# Antibody Fv variants against a bacterial DNA-binding protein

The site on this bacterial DNA-binding protein mixes aromatic side chains, charged groups and exposed loop backbone. An antibody Fv must cover the nonpolar surface while supplying partners for the polar groups that it shields from water. Every structure and binding outcome described here is computed rather than measured.

Target sequence: MNYPWLDEYCSQKPGAVKEFKVEWNATRYLIGGKMFALCGSDNTGRPIITLKLLPAEGDFFRSQYTDILPGYYMNKVHWNSVYLDGAVPDEVLRGLVDQSYDILLASLPKKVRQELL

Starting Fv: VH: QVQLVQSGAEVKKPGSSVKVSCKASGYTFSTPGISWVRQAPGQGLEYLGIINLRNGKTNYNEKFKGRVTITADKSTSTAYMELSSLRSEDTAVYYCARNGGYFRKGNGLMDVWGQGTMVTVSS VL: DVVMTQSPLSLPVTLGQPASISCRSSQSPLDEDEEPGLYWFQQRPGQSPRRLIYEISNRDSGVPDRFSGSGSGTDFTLKISRVEAEDVGVYYCMQKFFFRITFGQGTKLEIK

Predicted structure:
């Protein structure tokens, strides 16, 4: 695990709820009931975090980093998986988490967003 | 050339055990997993379980927990599946299949299969 | 328990005509964007299964382009645009979501 800060960073997002799924051996991070991050493994047990990006942003980052792939177990147009045993710089990964969170937050009804602040 | 070669056919009595081998060649036997699937005569495919070669951990189909054991020997590039307390309904062809990684333009899940091993359980 | 249901179970097809095989998962996703792995395998008579399609729609190397996969949610389809004699066999879908691996019951494709 090359990103020891990652769990805390996701968990401290305003309104974030952390949920461990025993049957998946994976952690979900949610905002207003919507998942913005899924921390689990690929089919060989390598650790990944799967995040929602704008399609053009996803295309760009996959072209720049071999450790960023189309989202595992998620819609491949928007979701992207980042290997957590790879070489994606910390600041890049922070930005991807931020984008995923912002996308899901913006998708919530205004009333719900206001309650979560 | 990537290949999975399995041990030969076996005839077993009810109550005994069988151990089928699956030898890999043509790739590095270190990070992919090996899955096991069986097929009774005239029937469909049934998943038994997997061993992860990175960490040696296994996961088994609930139906077979307690009777199936999957192991691997990295020094010989060989995986094994052992089924105990055999019954006549365990008569089937047993397949191994490679479980490779997740890649930008690929997914190695069950992408290469062994030739199958017929196990016949009869009195 | 997740069940993968294939339709039809038996598919007689005139040579050169299209064929379509349906696969439905009994599992409802927790999130609308979930996409469990969906795979298609071909088993020719007397042979081991061969993977055709991975992750819903991606053809494996050496698989003819007359084979295509599609679908989303719980409903998936394998199509053969023009059936050839070598396509005879049984076709299986399989879904993988974390530790759950489930095969469909198979569709036997026959000429005529």
């Amino acid at each position: 695990m090359n990103y020891p800060w990652l769990d805390e960073y996701c968990s401290q997002k305003p309104g974030a709820v952390k949920e461990f799924k025993v049957e998946w051996n994976a952690t979900r991070y949610l905002i207003g009931g919507k998942m913005f991050a899924l921390c689990g493994s690929d089919n060989t047990g390598r650790p990944i975090i799967t995040l929602k990006l704008l399609p053009a942003e996803g295309d760009f980052f996959r072209s720049q980093y071999t450790d960023i792939l189309p989202g595992y177990y998620m819609n491949k147009v928007h979701w992207n998986s980042v290997y957590l045993d790879g070489a994606v710089p910390d600041e890049v990964l922070r930005g991807l988490v931020d984008q995923s969170y912002d996308i899901l937050l913006a998708s919530l009804p205004k009333k719900v967003r206001q309650e979560l602040l | 050339q990537v290949q999975l070669v399995q041990s030969g056919a076996e005839v077993k009595k009810p109550g005994s055990s069988v151990k089928v081998s699956c030898k890999a060649s043509g790739y590095t036997f270190s990070t992919p997993g090996i899955s096991w699937v069986r097929q009774a005569p005239g029937q469909g495919l049934e998943y038994l379980g997997i061993i992860n070669l990175r960490n040696g951990k296994t996961n088994y189909n609930e139906k077979f927990k307690g009777r199936v054991t999957i192991t691997a020997d990295k020094s010989t590039s060989t995986a094994y599946m052992e089924l105990s307390s055999l019954r006549s309904e365990d008569t089937a062809v047993y397949y191994c299949a490679r479980n490779g990684g997740y890649f930008r333009k690929g997914n190695g899940l069950m992408d290469v299969w062994g030739q199958g091993t017929m196990v016949t359980v009869s009195s | 328990d997740v069940v993968m249901t294939q339709s039809p179970l038996s598919l007689p097809v005139t040579l050169g005509q299209p064929a379509s095989i349906s696969c439905r998962s009994s599992q409802s996703p927790l999130d609308e964007d979930e996409e469990p792995g969906l795979y298609w395998f071909q088993q020719r008579p007397g042979q081991s299964p061969r993977r055709l399609i991975y992750e819903i729609s991606n053809r494996d190397s050496g698989v003819p382009d007359r084979f295509s996969g599609s679908g989303s949610g719980t409903d998936f389809t394998l199509k053969i645009s023009r059936v050839e004699a070598e396509d005879v066999g049984v076709y299986y879908c399989m879904q993988k979501f974390f530790f759950r691996i489930t095969f469909g019951q198979g569709t036997k494709l026959e000429i005529k």

The prefixes H: and L: mark the Fv's heavy and light chains; target residues have no prefix. Numbering is sequential along each chain. Each trial modifies the best design so far, called the reference, which is initially the starting Fv.

## Trial 1: H:R104N and L:E55Y

Together, H:R104N and L:E55Y are predicted to make the Fv bind far worse. In the reference, H:R104 of CDR-H3 hydrogen-bonds to the backbone of R62, Y65 and I68, while L:E55 of CDR-L2 grazes Y72 and K76. The variant has no reliable pose, and neither substitution can be blamed alone.

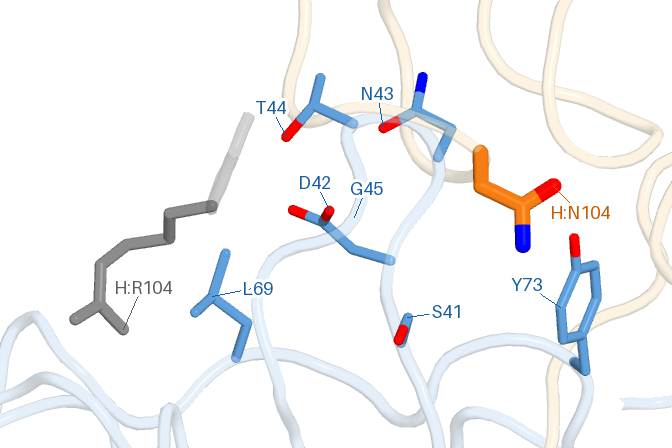
H:R104N laid onto the reference pose, with D42, N43 and L69 drawn (old side chain gray, new orange, target residues blue). Only one of the repeated predictions is pictured each time, with dashes for its possible hydrogen bonds; the text goes by what most predictions agree on, which may be fewer bonds.

## Trial 2: H:N52F

The H:N52F variant's computed binding is better than the reference's. This CDR-H2 position trades a hydrogen bond to the T44 backbone for packing against T44 and G45, and H:R54 gains a salt bridge with D85. A flat ring plausibly suits the loop surface left open by glycine. The substitution is carried forward.

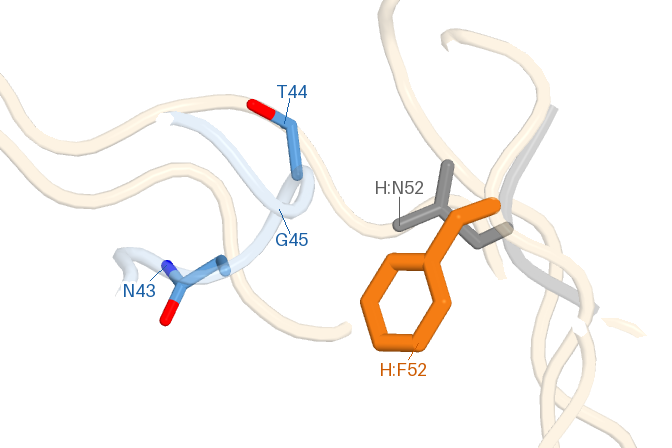
H:N52F with target residues N43, T44 and G45.

## Trial 3: H:Y102D

By prediction, H:Y102D may well bind less tightly than the reference. The CDR-H3 tyrosine rests against D42, L69, P70 and Y72, hydrogen-bonds to the P70 backbone, and bonds to Y83 through its own backbone. Aspartate keeps no stable contact, probably being too short and too polar for this patch.

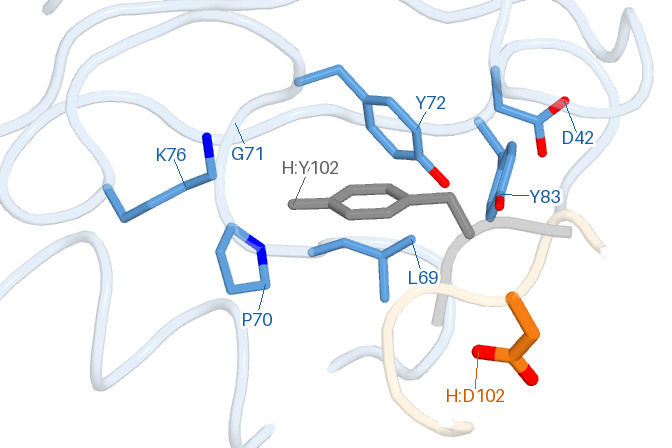
H:Y102D with target residues D42, L69, P70, Y72 and Y83.

## Trial 4: H:R104V and L:E35D

Combining H:R104V with L:E35D makes modelled binding far worse. Valine cannot reproduce the arginine's hydrogen bonds to the R62 and Y65 backbone. In CDR-L1, L:E35 pairs backbone to backbone with Y73, lies against M74 and forms a salt bridge with K76, which a shorter acid might struggle to reach. The variant cannot be placed confidently, and the two effects are inseparable.

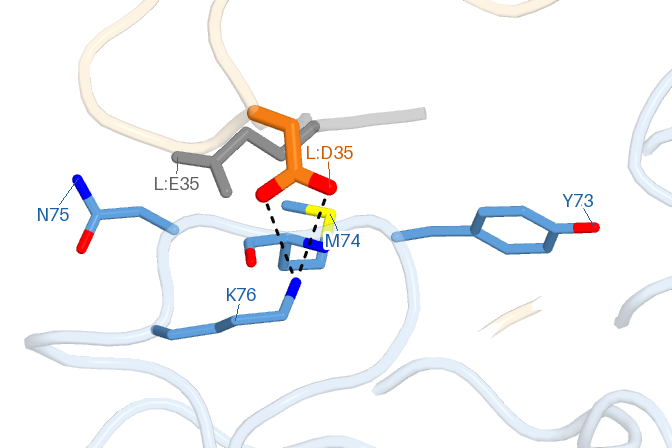
L:E35D with target residues Y73, M74, N75 and K76.

## Trial 5: L:F98M

Against the reference, the predicted binding of L:F98M is about equivalent. Methionine preserves this CDR-L3 position's packing with W24, A26, L38 and Y73 and its backbone hydrogen bond to Y73. It also reaches G40, while L:F99 loses contact with W24. Hydrophobic bulk seems to matter more here than aromaticity. The reference keeps phenylalanine.

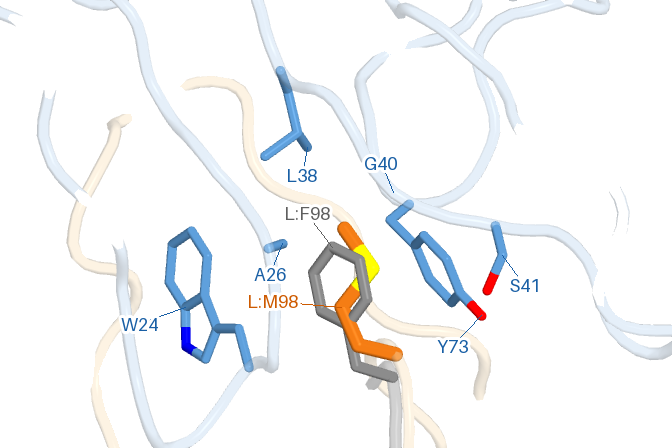
L:F98M with target residues W24, A26, L38, G40 and Y73.

## Trial 6: L:E35G

Taken alone, L:E35G is expected to bind far less tightly than the reference. Glycine removes the side chain that meets M74 and K76, and no dependable pose emerges. Added loop flexibility may also disfavor the backbone pairing with Y73.

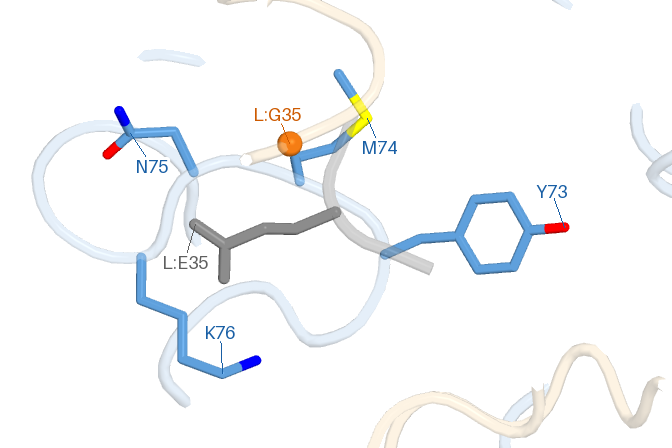
L:E35G with target residues Y73, M74, N75 and K76.

## Trial 7: L:E34L

L:E34L is predicted to make the Fv bind far worse. This CDR-L1 glutamate only brushes W24, Y73 and M74, and the variant's placement is uncertain, so contacts do not explain the loss. An effect on loop shape or charge is possible.

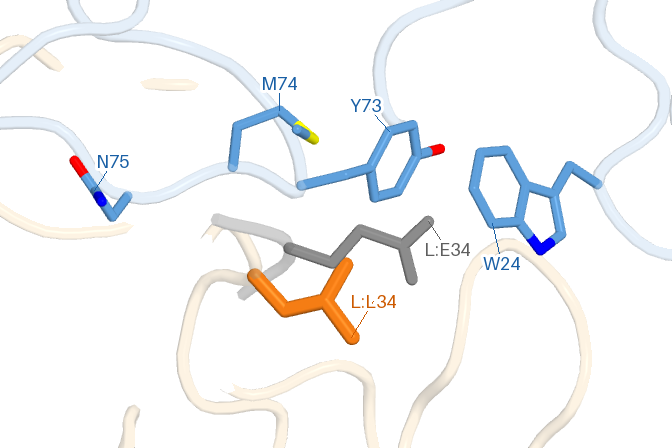
L:E34L with target residues W24, Y73, M74 and N75.

## Trial 8: L:F97I

The L:F97I variant's computed binding is far worse than the reference's. The CDR-L3 phenylalanine nestles against W24 and Y73, whereas the isoleucine variant yields no trustworthy pose. A branched aliphatic side chain is probably a poor replacement for a ring beside these aromatics.

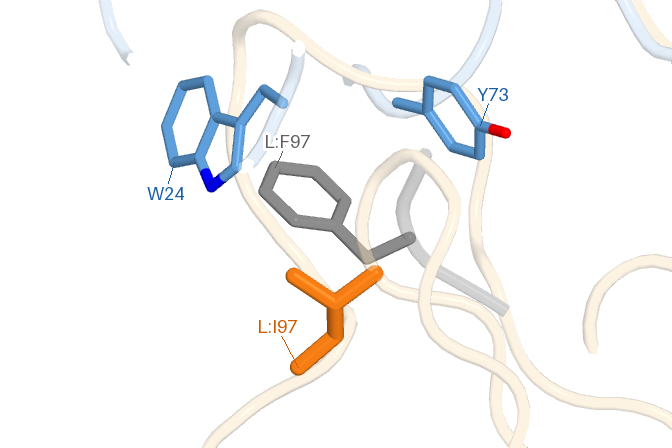
L:F97I laid onto the reference pose, with target residues W24 and Y73.

## Trial 9: H:F52Y and L:K96E

As modelled, the variant with H:F52Y and L:K96E may well bind far less tightly. H:Y52 contacts N43 and T44 instead of T44 and G45. In CDR-L3, L:E96 retains a hydrogen bond to Y73 and adds packing against it. Elsewhere, H:R104 loses its bond to the Y65 backbone and L:E55 its salt bridge with K76. Those losses may contribute, but cannot be assigned to either substitution.

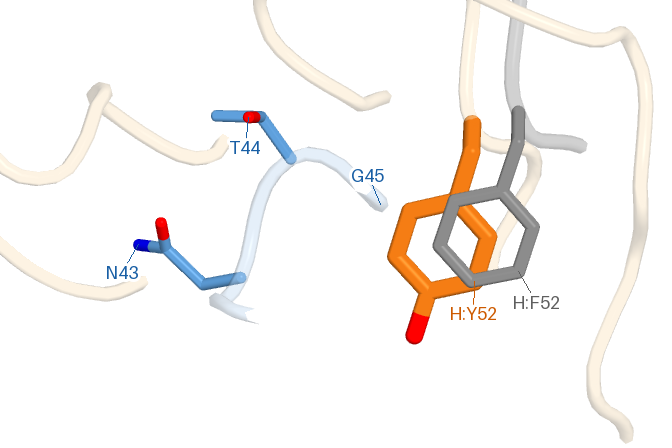
H:F52Y with target residues N43, T44 and G45.

## Trial 10: L:G37I

L:G37I makes predicted binding far worse. This CDR-L1 glycine has only marginal contact with Y73, and the variant cannot be positioned reliably. Isoleucine may crowd its neighbors or strain a backbone conformation suited to glycine.

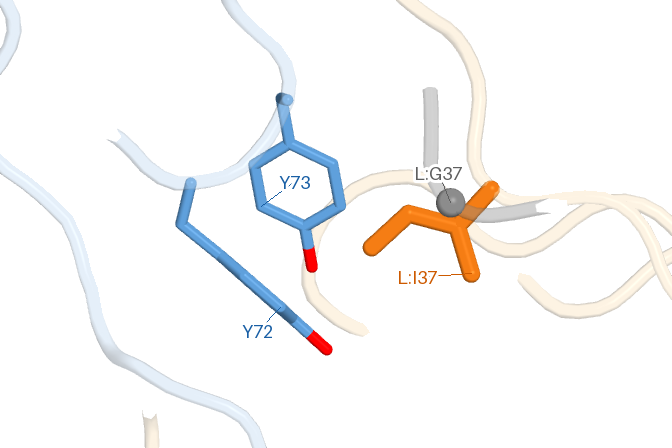
L:G37I with target residues Y72 and Y73.

## Trial 11: H:F103T

Compared with the reference, H:F103T has better computed binding. Both residues merely skim L69, so the contacts offer no explanation. A smaller, polar side chain may simply suit this little-engaged CDR-H3 position. The substitution joins H:N52F in the reference.

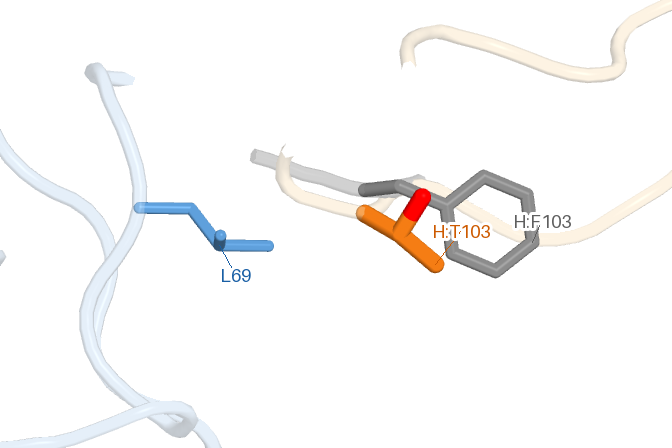
H:F103T with target residue L69.

## Trial 12: L:E55L

On its own, L:E55L is expected to bind far less tightly than the reference. The glutamate's salt bridge with K76 gives way to a glancing contact. Losing this charge partner probably outweighs the new packing of H:L109 against N43.

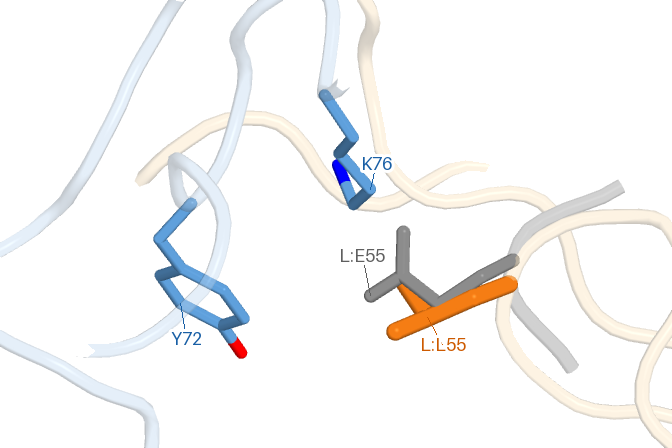
L:E55L with target residues Y72 and K76.

## Trial 13: H:Y102F

H:Y102F is predicted to make the Fv bind far worse. The ring still lies against L69, P70 and Y72, but the hydrogen bonds to P70 and Y83 disappear, as does that from H:R104 to the Y65 backbone. Together with H:Y102D, this suggests that the position needs a hydroxyl held out toward P70 by a ring.

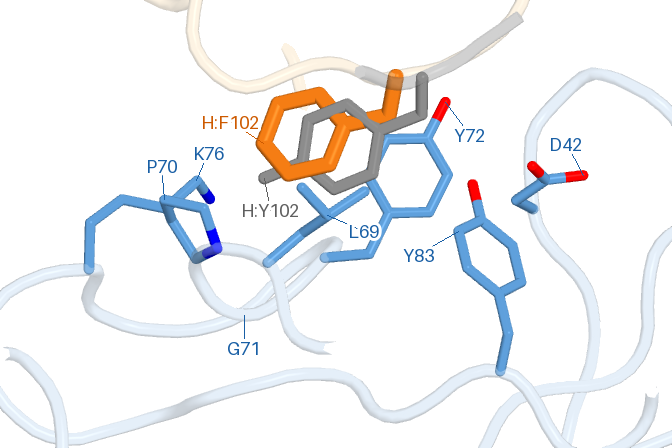
H:Y102F with target residues L69, P70, Y72 and Y83.

## Trial 14: H:P32S and L:K96D

With H:P32S and L:K96D together, modelled binding is far better than the reference's. In CDR-H1, serine hardly meets T44, like the proline before it. L:D96 keeps a hydrogen bond to Y73 and adds packing there. H:N99 and H:G101 now hydrogen-bond to N43 in place of H:G100, while the H:R54 salt bridge with D85 and the L:L30 contact with W24 are lost.

Closer engagement of N43 may explain the gain, but neither substitution is isolated. L:K96E appears in a far worse pair, so an acid there is no guarantee. Both substitutions are carried forward.

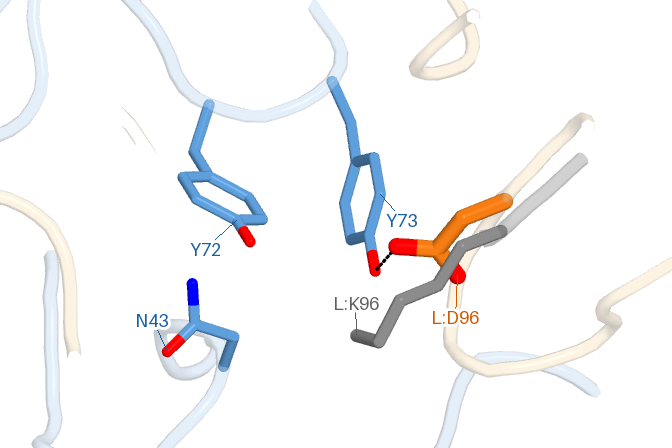
L:K96D with target residues N43, Y72 and Y73.

## Trial 15: L:F97P

By prediction, L:F97P may well bind less tightly than the reference. Proline gives up the packing against W24 and Y73. L:F98 also loses its backbone hydrogen bond to Y73, and L:E35 its salt bridge with K76. As with isoleucine, the missing ring is a likely cause.

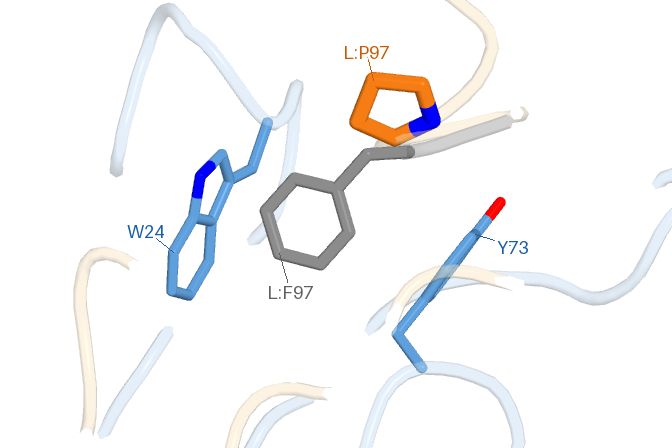
L:F97P with target residues W24 and Y73.

## The design with H:P32S, H:N52F, H:F103T and L:K96D

The best design overall is that of trial 14. It is predicted to bind far better than the starting Fv, and its interface is modelled with confidence.

Final Fv: VH: QVQLVQSGAEVKKPGSSVKVSCKASGYTFSTSGISWVRQAPGQGLEYLGIIFLRNGKTNYNEKFKGRVTITADKSTSTAYMELSSLRSEDTAVYYCARNGGYTRKGNGLMDVWGQGTMVTVSS VL: DVVMTQSPLSLPVTLGQPASISCRSSQSPLDEDEEPGLYWFQQRPGQSPRRLIYEISNRDSGVPDRFSGSGSGTDFTLKISRVEAEDVGVYYCMQDFFFRITFGQGTKLEIK

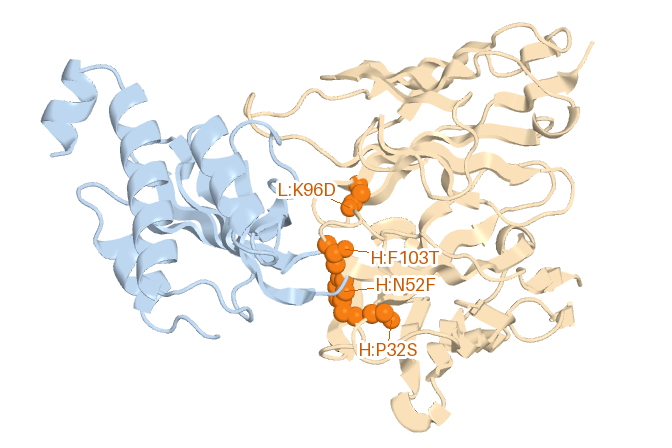
The final complex, with the target pale blue, the Fv pale orange and side chains that differ from the start as orange spheres.

## What the predictions favor

On the heavy chain, the predictions favor tyrosine at H:102, combining packing with a hydrogen bond to P70, and phenylalanine at H:52 over T44 and G45. Threonine is preferred to phenylalanine at H:103. Polar CDR-H3 groups engage N43 and H:R104 bonds to the R62 backbone, although neither feature is tested alone.

On the light chain, they favor an aromatic ring at L:97 against W24 and Y73, a bulky hydrophobe such as phenylalanine or methionine at L:98, and glutamates at L:35 and L:55 near K76. L:D33 pairs with K52 but is never varied, and H:S32 and L:D96 are supported only in combination.

The changes to avoid are removing the H:Y102 hydroxyl, the L:F97 ring or the acids near K76, and placing large aliphatic residues at L:34 or L:37, where predicted binding is sensitive despite little direct contact.